# Editing a minibinder against PncC

The starting design is a 93-residue helical minibinder that lies across helices, loops and a strand of its target, the bacterial nicotinamide-nucleotide amidohydrolase PncC.

Target sequence: MSNITHVLADKLTALGWMMATAESCTGGLIAAQCTDSPGSSRWFDRGLVTYSNAAKSELLGVEPSLIAAHGAVSEEVARAMALGAVYRTQARAAVSVTGIAGPDGGSDAKPVGTVWFAWCIDGLVYSECKLFTGTRQDVRQASCVHALQALIQRLPVQT

Starting design: MKFSERAEDAVRAFQRAAVRFARSGSEADRREFERTFRAAERELRRGGFDEKADLAREAYEAARRGDPAFISAFVYVYYGIDPTEYQRRRARR

The two are predicted to dock like this:
């Protein structure tokens, strides 16, 4: 993790960008990882923990009808969360995470371990679904790692 | 159902410009926001996506007045939401 956040810090600092997070199932774990080392305020703006559906609407502007239509764990809600995070902050990059960490809450269509991610990077939105195995803590930790690694991969190269 | 590459590119440019204008309020960003909206609406209609073009116009009007509803409207323009149900819901407000 510390190597991931060092790479992320270097890339964002080189771009002159800040990042934000929009977290549901990870409960603030991604923001905690970003802020674990001194100096993160140079590149990390804020974390928005939207654990409830109401918080997604109130903090990120996600329409309640979008959540009602697709569920909180969906591509549509993940994309709206990431876009909302960029709109509501000073960040040029944001990652959103919404998923089913378990042990309960899964279904045939969305089994336990289903996690939707989105990244809003300079106004362009990307999304991905992962199915992680293991315990609730395993799913949450894997989500944190993937969110940051995939953000690094999607950040533009600065010369 | 997939947009043409031209329609997809136009909608992505419009979304980027809308977020920039909503944050900055600058005249330069307003002009780009207006230009990209016109291109997105045109490409969506040319591609036969009239309902999504109507949603793009709703996103435009919301962003122009600073209403965060444009966030969800952009999701509806791109993905898997019944645009008729979305419009009916908005009309009831």

Binder helix 1 runs from target L124 and D122 to target Y87 and Q90. Helix 4 sets I71 and V75 around target A80, and arginines toward the binder's end form salt bridges with target E63.

Every structure here is modelled, and every binding verdict is a prediction drawn from those models, not a measurement. Each design is made from the parent, the best design so far, and only improvements carry forward. Residues belong to the binder unless marked as the target's.

## R23N + F70Y

Problem: Is R23N + F70Y predicted to give a stronger binder, a weaker binder, or no change?

Solution: A weaker binder. In the parent, both residues touch target Y87, and R23 hydrogen-bonds to the backbone of target T89, Q90 and A91. The design cannot be placed reliably. Asparagine may be too short for those bonds, but either edit could be responsible.

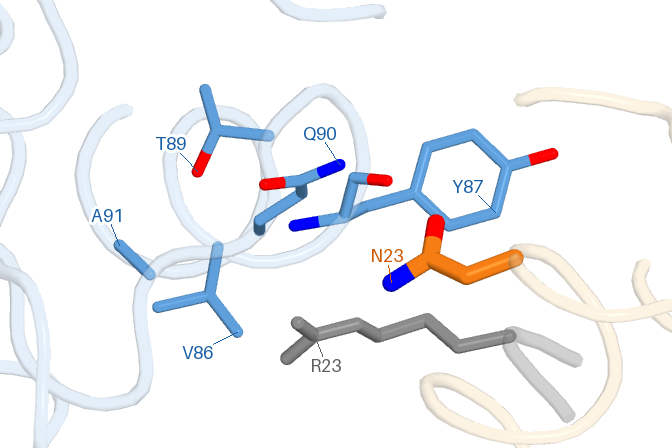
R23N, with the old side chain gray, the new one orange, and target V86, Y87, T89, Q90 and A91 blue. Here and below, any dashes link polar atoms that lie close in one sampled model; the text goes by what most predictions agree on, which may be fewer bonds.

## R89V

Problem: Were the binder to carry R89V, how would it fare against the parent?

Solution: Likely on par, so the parent stays. Helix 5 trades a salt bridge with target E63 for contact with target S65, suggesting that this bridge is dispensable.

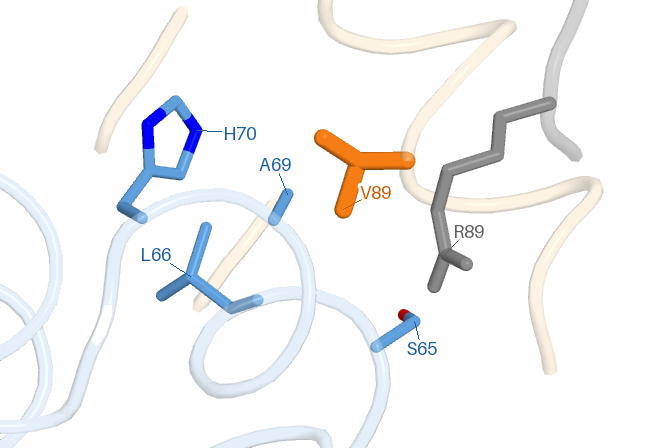
R89V near target S65 and L66, with the old binder laid onto the new pose.

## R23L

Problem: Is the R23L design predicted to bind more strongly?

Solution: No, it appears to bind far more weakly, and its position becomes uncertain. Leucine's side chain cannot donate arginine's hydrogen bonds to the backbone around target Q90, which probably help anchor helix 1.

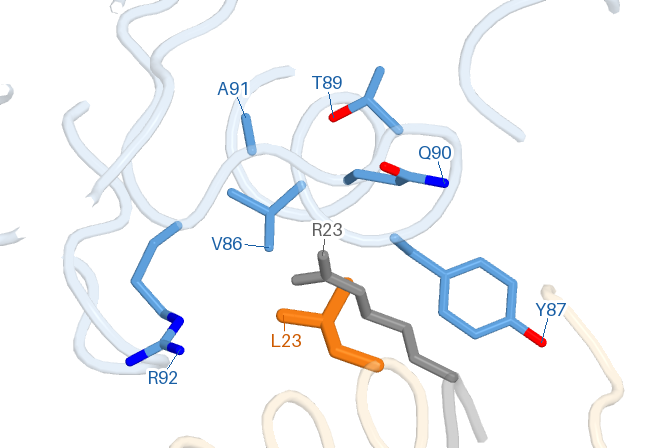
R23L beside target Y87, T89, Q90 and A91.

## Y79K

Problem: What is the call on Y79K: keep, cut, or indifferent?

Solution: Keep; predicted binding improves, and this becomes the parent. The loop tyrosine lies against target E75 and R79, whereas lysine only grazes target E76, and I71 loses contact with target G84. A positive charge may suit the two glutamates, though the contacts alone do not explain the gain.

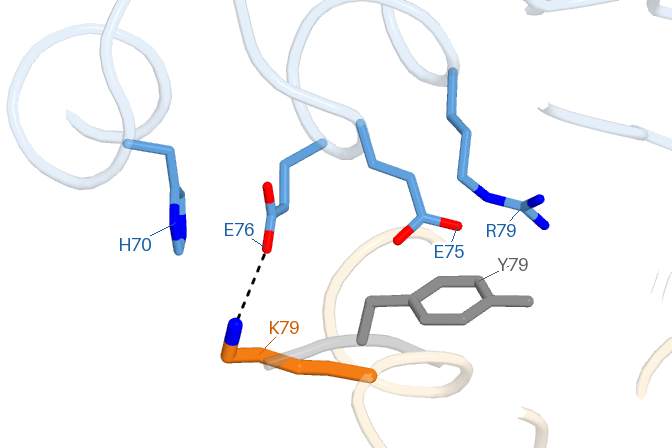
Y79K among target H70, E75, E76 and R79.

## V75I + Y76I

Problem: Does V75I + Y76I favour or disfavour binding?

Solution: It strongly disfavours predicted binding, leaving no dependable placement. In the parent, V75 nestles against target E76, R79 and A80, while Y76 touches target L66 and hydrogen-bonds to target H70. Crowding at 75, losing the phenol at 76, or both could be responsible.

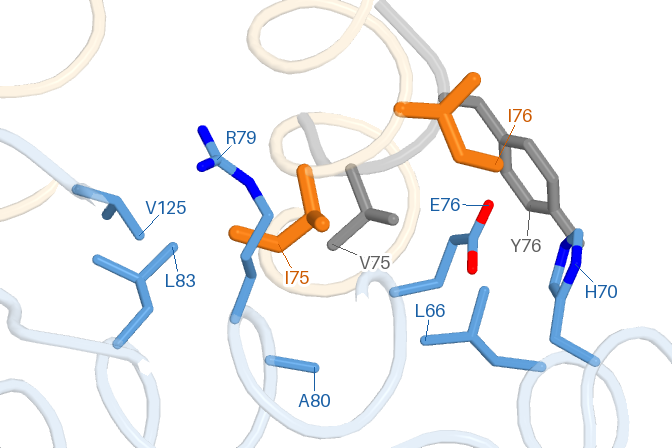
V75I + Y76I facing target L66, H70, E76, R79 and A80.

## A22N

Problem: Which bin does A22N fall into: stronger, weaker, or unchanged?

Solution: Weaker, by prediction. Asparagine keeps alanine's contact with target Y87 and adds a hydrogen bond, while R20 gains a salt bridge with target D122 but approaches the like-charged target R92. Stripping water from the amide may cost more than its bond repays.

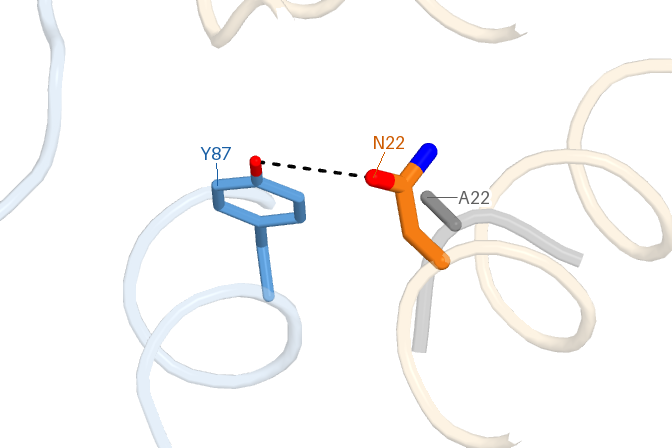
A22N beside target Y87.

## Y76G + T84S

Problem: How would a binder carrying Y76G + T84S compare with the parent?

Solution: Likely far worse, with no trustworthy pose. Glycine removes the side chain that meets target L66 and H70 and may loosen helix 4. T84 has no lasting target contact, making Y76G the likelier, though unproven, cause.

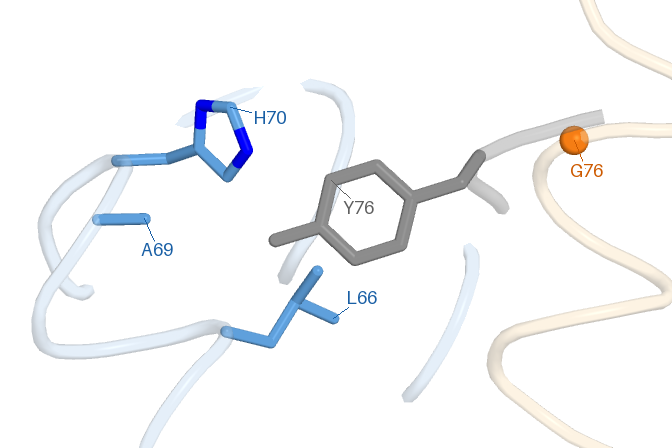
Y76G near target L66, A69 and H70.

## Q15N + A91L

Problem: Is Q15N + A91L expected to strengthen binding?

Solution: No, predicted binding is far weaker, and the placement is unresolved. The parent's Q15 touches target L83 and hydrogen-bonds to the backbone of target G123, which a shorter amide might miss. Binder A91 makes no consistent contact, but its edit cannot be cleared.

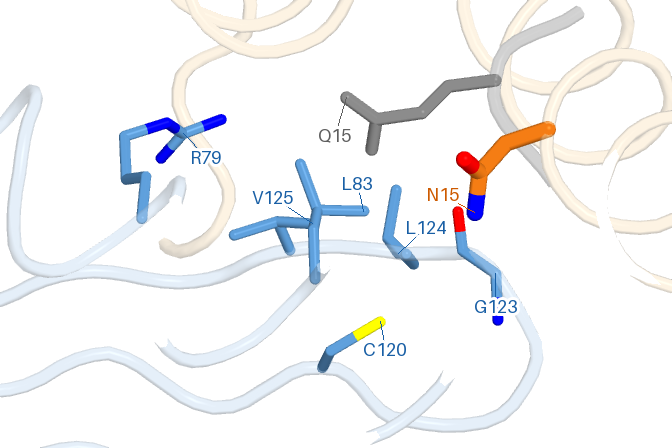
Q15N near target L83, G123 and L124.

## A69K + F70Y

Problem: Keep, cut, or indifferent: where does A69K + F70Y land?

Solution: Cut; predicted binding worsens sharply. Lysine rests against target E63, which alanine only brushes, and tyrosine retains phenylalanine's contact with target Y87. These contacts do not explain the loss, and neither edit is tested alone.

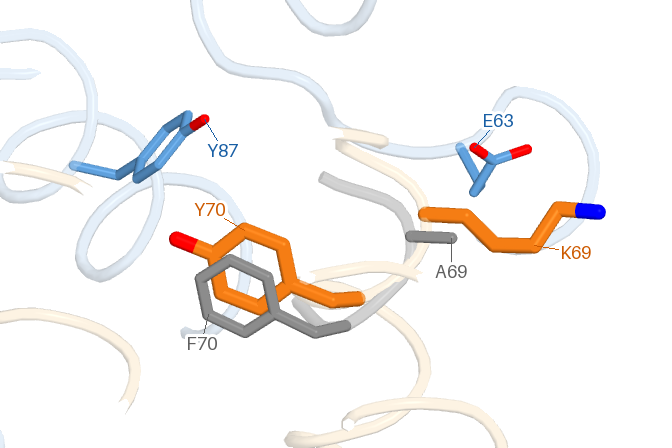
A69K + F70Y beside target E63 and Y87.

## G66P

Problem: Would G66P help or hinder binding?

Solution: It greatly hinders predicted binding, and the model finds no convincing arrangement. The loop glycine only skims target Y87, so the cause may lie in the backbone: proline forbids many turns that glycine allows.

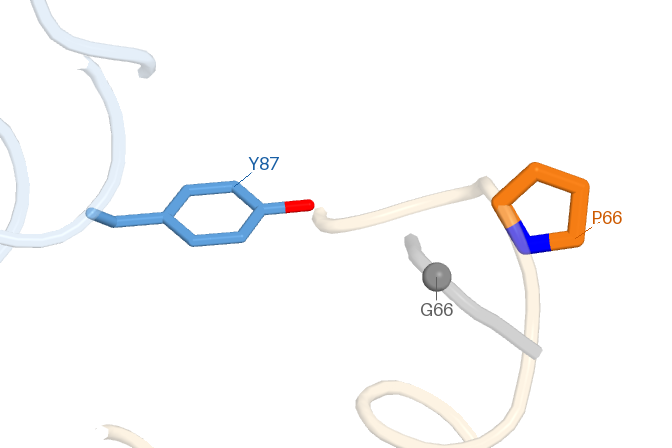
G66P near target Y87, with the variant laid onto the parent's pose.

## R88N

Problem: Does R88N sort as stronger, weaker, or no change?

Solution: No real change in predicted binding, so the parent stays. Neither side chain steadily engages the target from helix 5. Elsewhere, Y76 settles against target H70, and R20 pairs with target D122 while nearing target R92, with no evident net benefit.

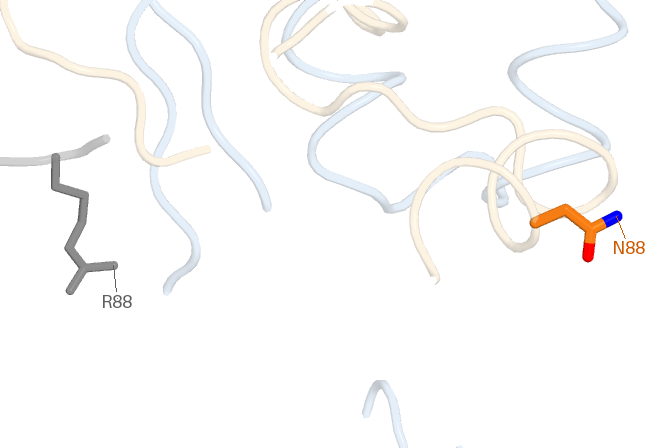
R88N, with the old binder laid onto the new pose and no target residue close enough to draw.

## F70R

Problem: With F70R, how would the binder fare relative to the parent?

Solution: Likely far worse, and its docking is uncertain. F70 leans on target Y87, and a flexible, charged arginine is probably a poor substitute in that aromatic pairing.

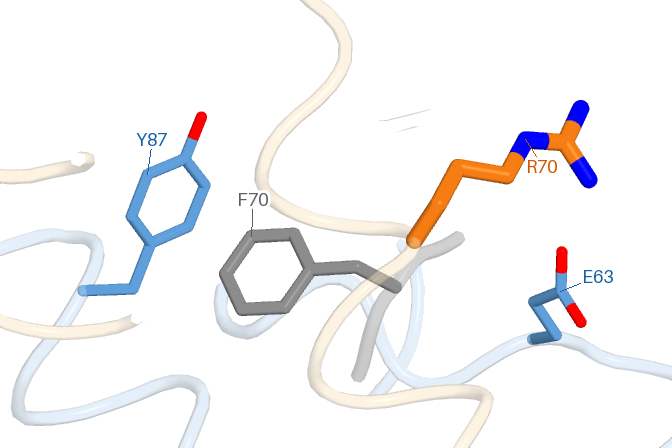
F70R near target E63 and Y87, with the variant laid onto the parent's pose.

## R20L + I71E

Problem: Is the R20L + I71E design predicted to bind more tightly?

Solution: No, it appears far weaker and lacks a reliable pose. The parent's I71 sits against the nonpolar target A80 and L83, where burying a glutamate should be costly. R20 has no steady contact in the parent, although its edit may contribute.

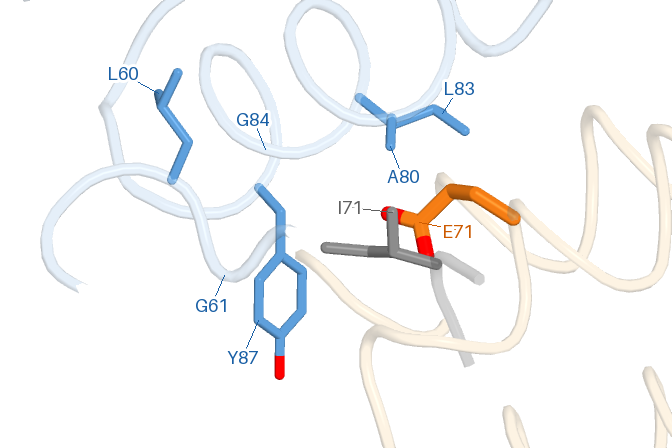
I71E among target L60, A80, L83 and Y87.

## Y76F

Problem: Is Y76F one to keep, cut, or regard with indifference?

Solution: Cut; predicted binding worsens. The ring still meets target L66, but the hydrogen bond to target H70 disappears, and R16 no longer rests against target D122. Since only the hydroxyl is removed, its bond probably matters.

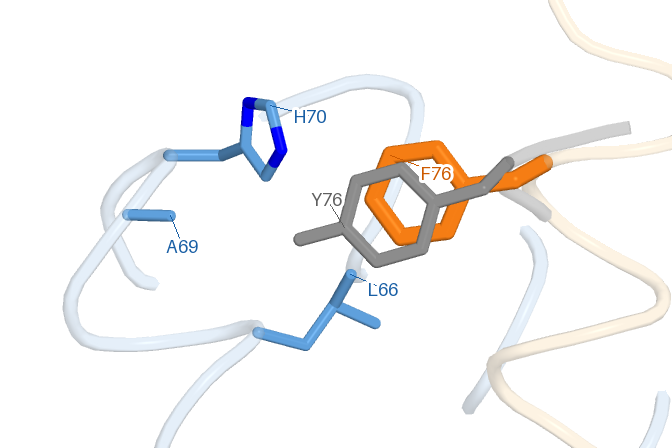
Y76F beside target L66, A69 and H70.

## S72N + Q87A

Problem: Is binding favoured or disfavoured by S72N + Q87A?

Solution: Strongly disfavoured, the model predicts. Serine's hydrogen bond to target E63 gives way to asparagine's bonds with the backbone of target G61 and E63. Position 87 loses a faint touch on target Y126, and K79 gains packing against target E76. Asparagine may fit awkwardly, but the contacts offer no clear explanation, and the edits' effects cannot be separated.

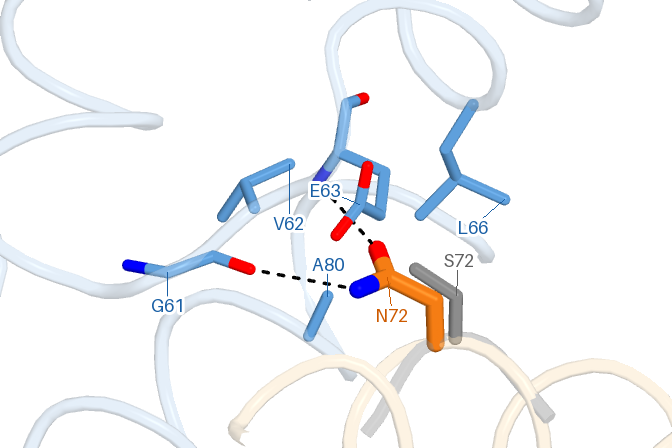
S72N near target G61, V62 and E63.

## S72Y

Problem: Does S72Y make a stronger binder, a weaker one, or no difference?

Solution: A far weaker one by prediction, with no settled placement. Serine tucks against target E63 and hydrogen-bonds to it. Tyrosine also has a hydroxyl, so size is the likely trouble, consistent with the asparagine design.

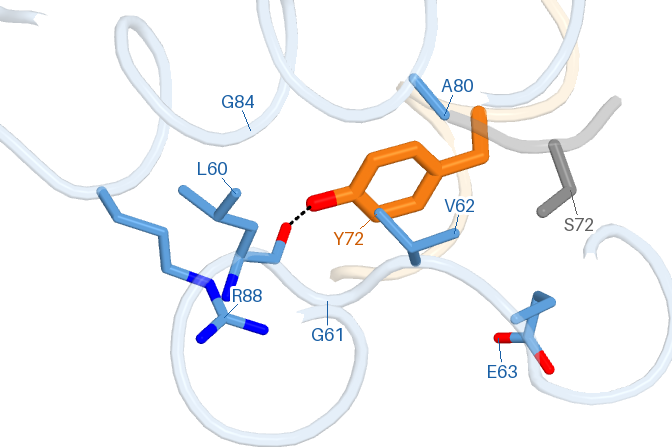
S72Y among target G61, V62, E63 and A80.

## V11A + R12F

Problem: Were the binder to carry V11A + R12F, how would it compare with the parent?

Solution: Likely far better, and it becomes the parent. Phenylalanine takes over arginine's contact with target L124, while position 11 makes no steady contact either way. V19, Y76 and P83 gain packing against target G123, H70 and L124 respectively; Q15 and R16 lose theirs against target L83 and D122. A nonpolar ring plausibly suits the target's L124 better, but neither edit can take sole credit.

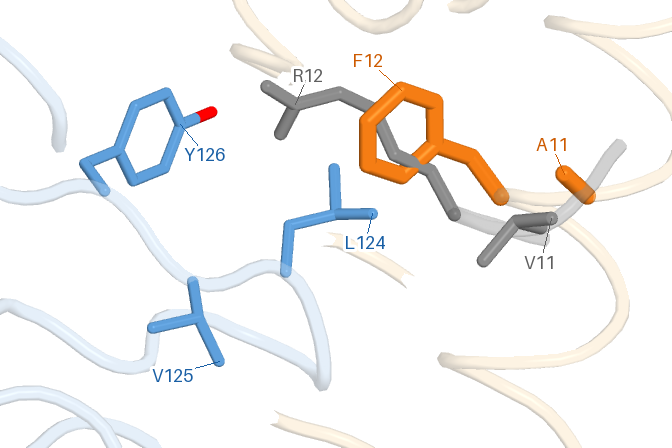
V11A + R12F near target L124, V125 and Y126.

## P83I

Problem: Is P83I predicted to make binding stronger?

Solution: No, it appears weaker. On helix 5, proline spans target L124, V125 and Y126, while isoleucine misses the valine. Q87 gains a hydrogen bond to target Y126, but R16 and V19 lose contact with target L124 and G123. Proline's compact ring may seat both helices better.

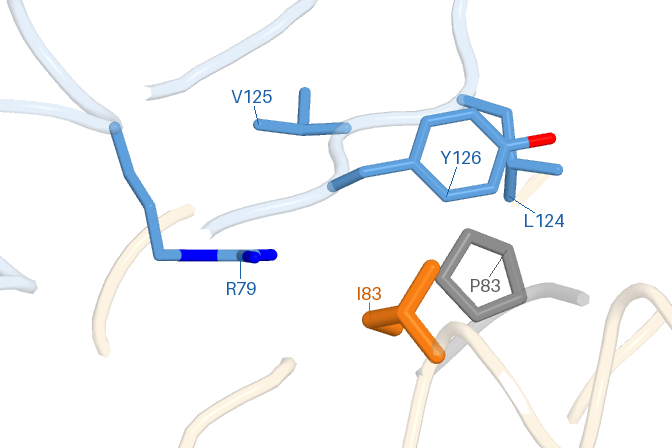
P83I beside target L124, V125 and Y126.

## What this target wants from a binder

The best design carries V11A + R12F + Y79K. It is predicted to bind far better than the start, with a confidently modelled interface.

Final design: MKFSERAEDAAFAFQRAAVRFARSGSEADRREFERTFRAAERELRRGGFDEKADLAREAYEAARRGDPAFISAFVYVYKGIDPTEYQRRRARR

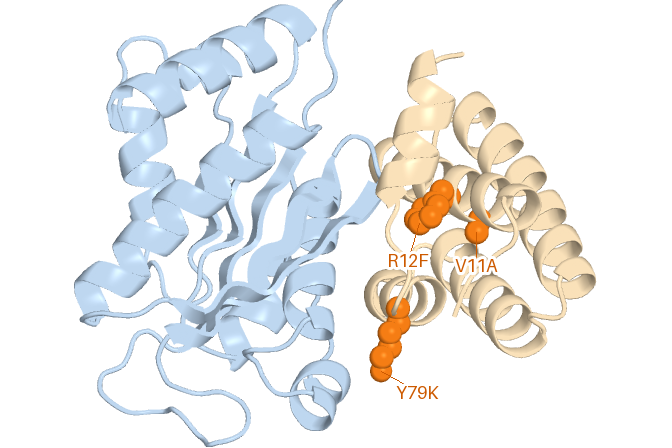
The final complex, with the target pale blue, the binder pale orange, and side chains that differ from the start as orange spheres.

The predictions favour nonpolar cover on three target patches: F12 and P83 on the strand around target L124, I71 and V75 around target A80, and F70 with a small A22 at target Y87. The evidence for positions 12, 71 and 75 comes from paired edits.

Around these patches, they favour polar groups of the appropriate reach: a long R23 for the target backbone near Q90, a small S72 at target E63, and Y76's hydroxyl at target H70. In the final model, K79 forms a salt bridge with target E76, as R16, R20 and R90 do with target D122. Positions 88 and 89 tolerate the edits tried.

The predictions argue against charge at 70 and probably 71, bulk at 72, shorter side chains at 23, and proline at loop position 66. An added hydrogen bond is no guarantee either, since several designs gain one and are still predicted to bind more weakly.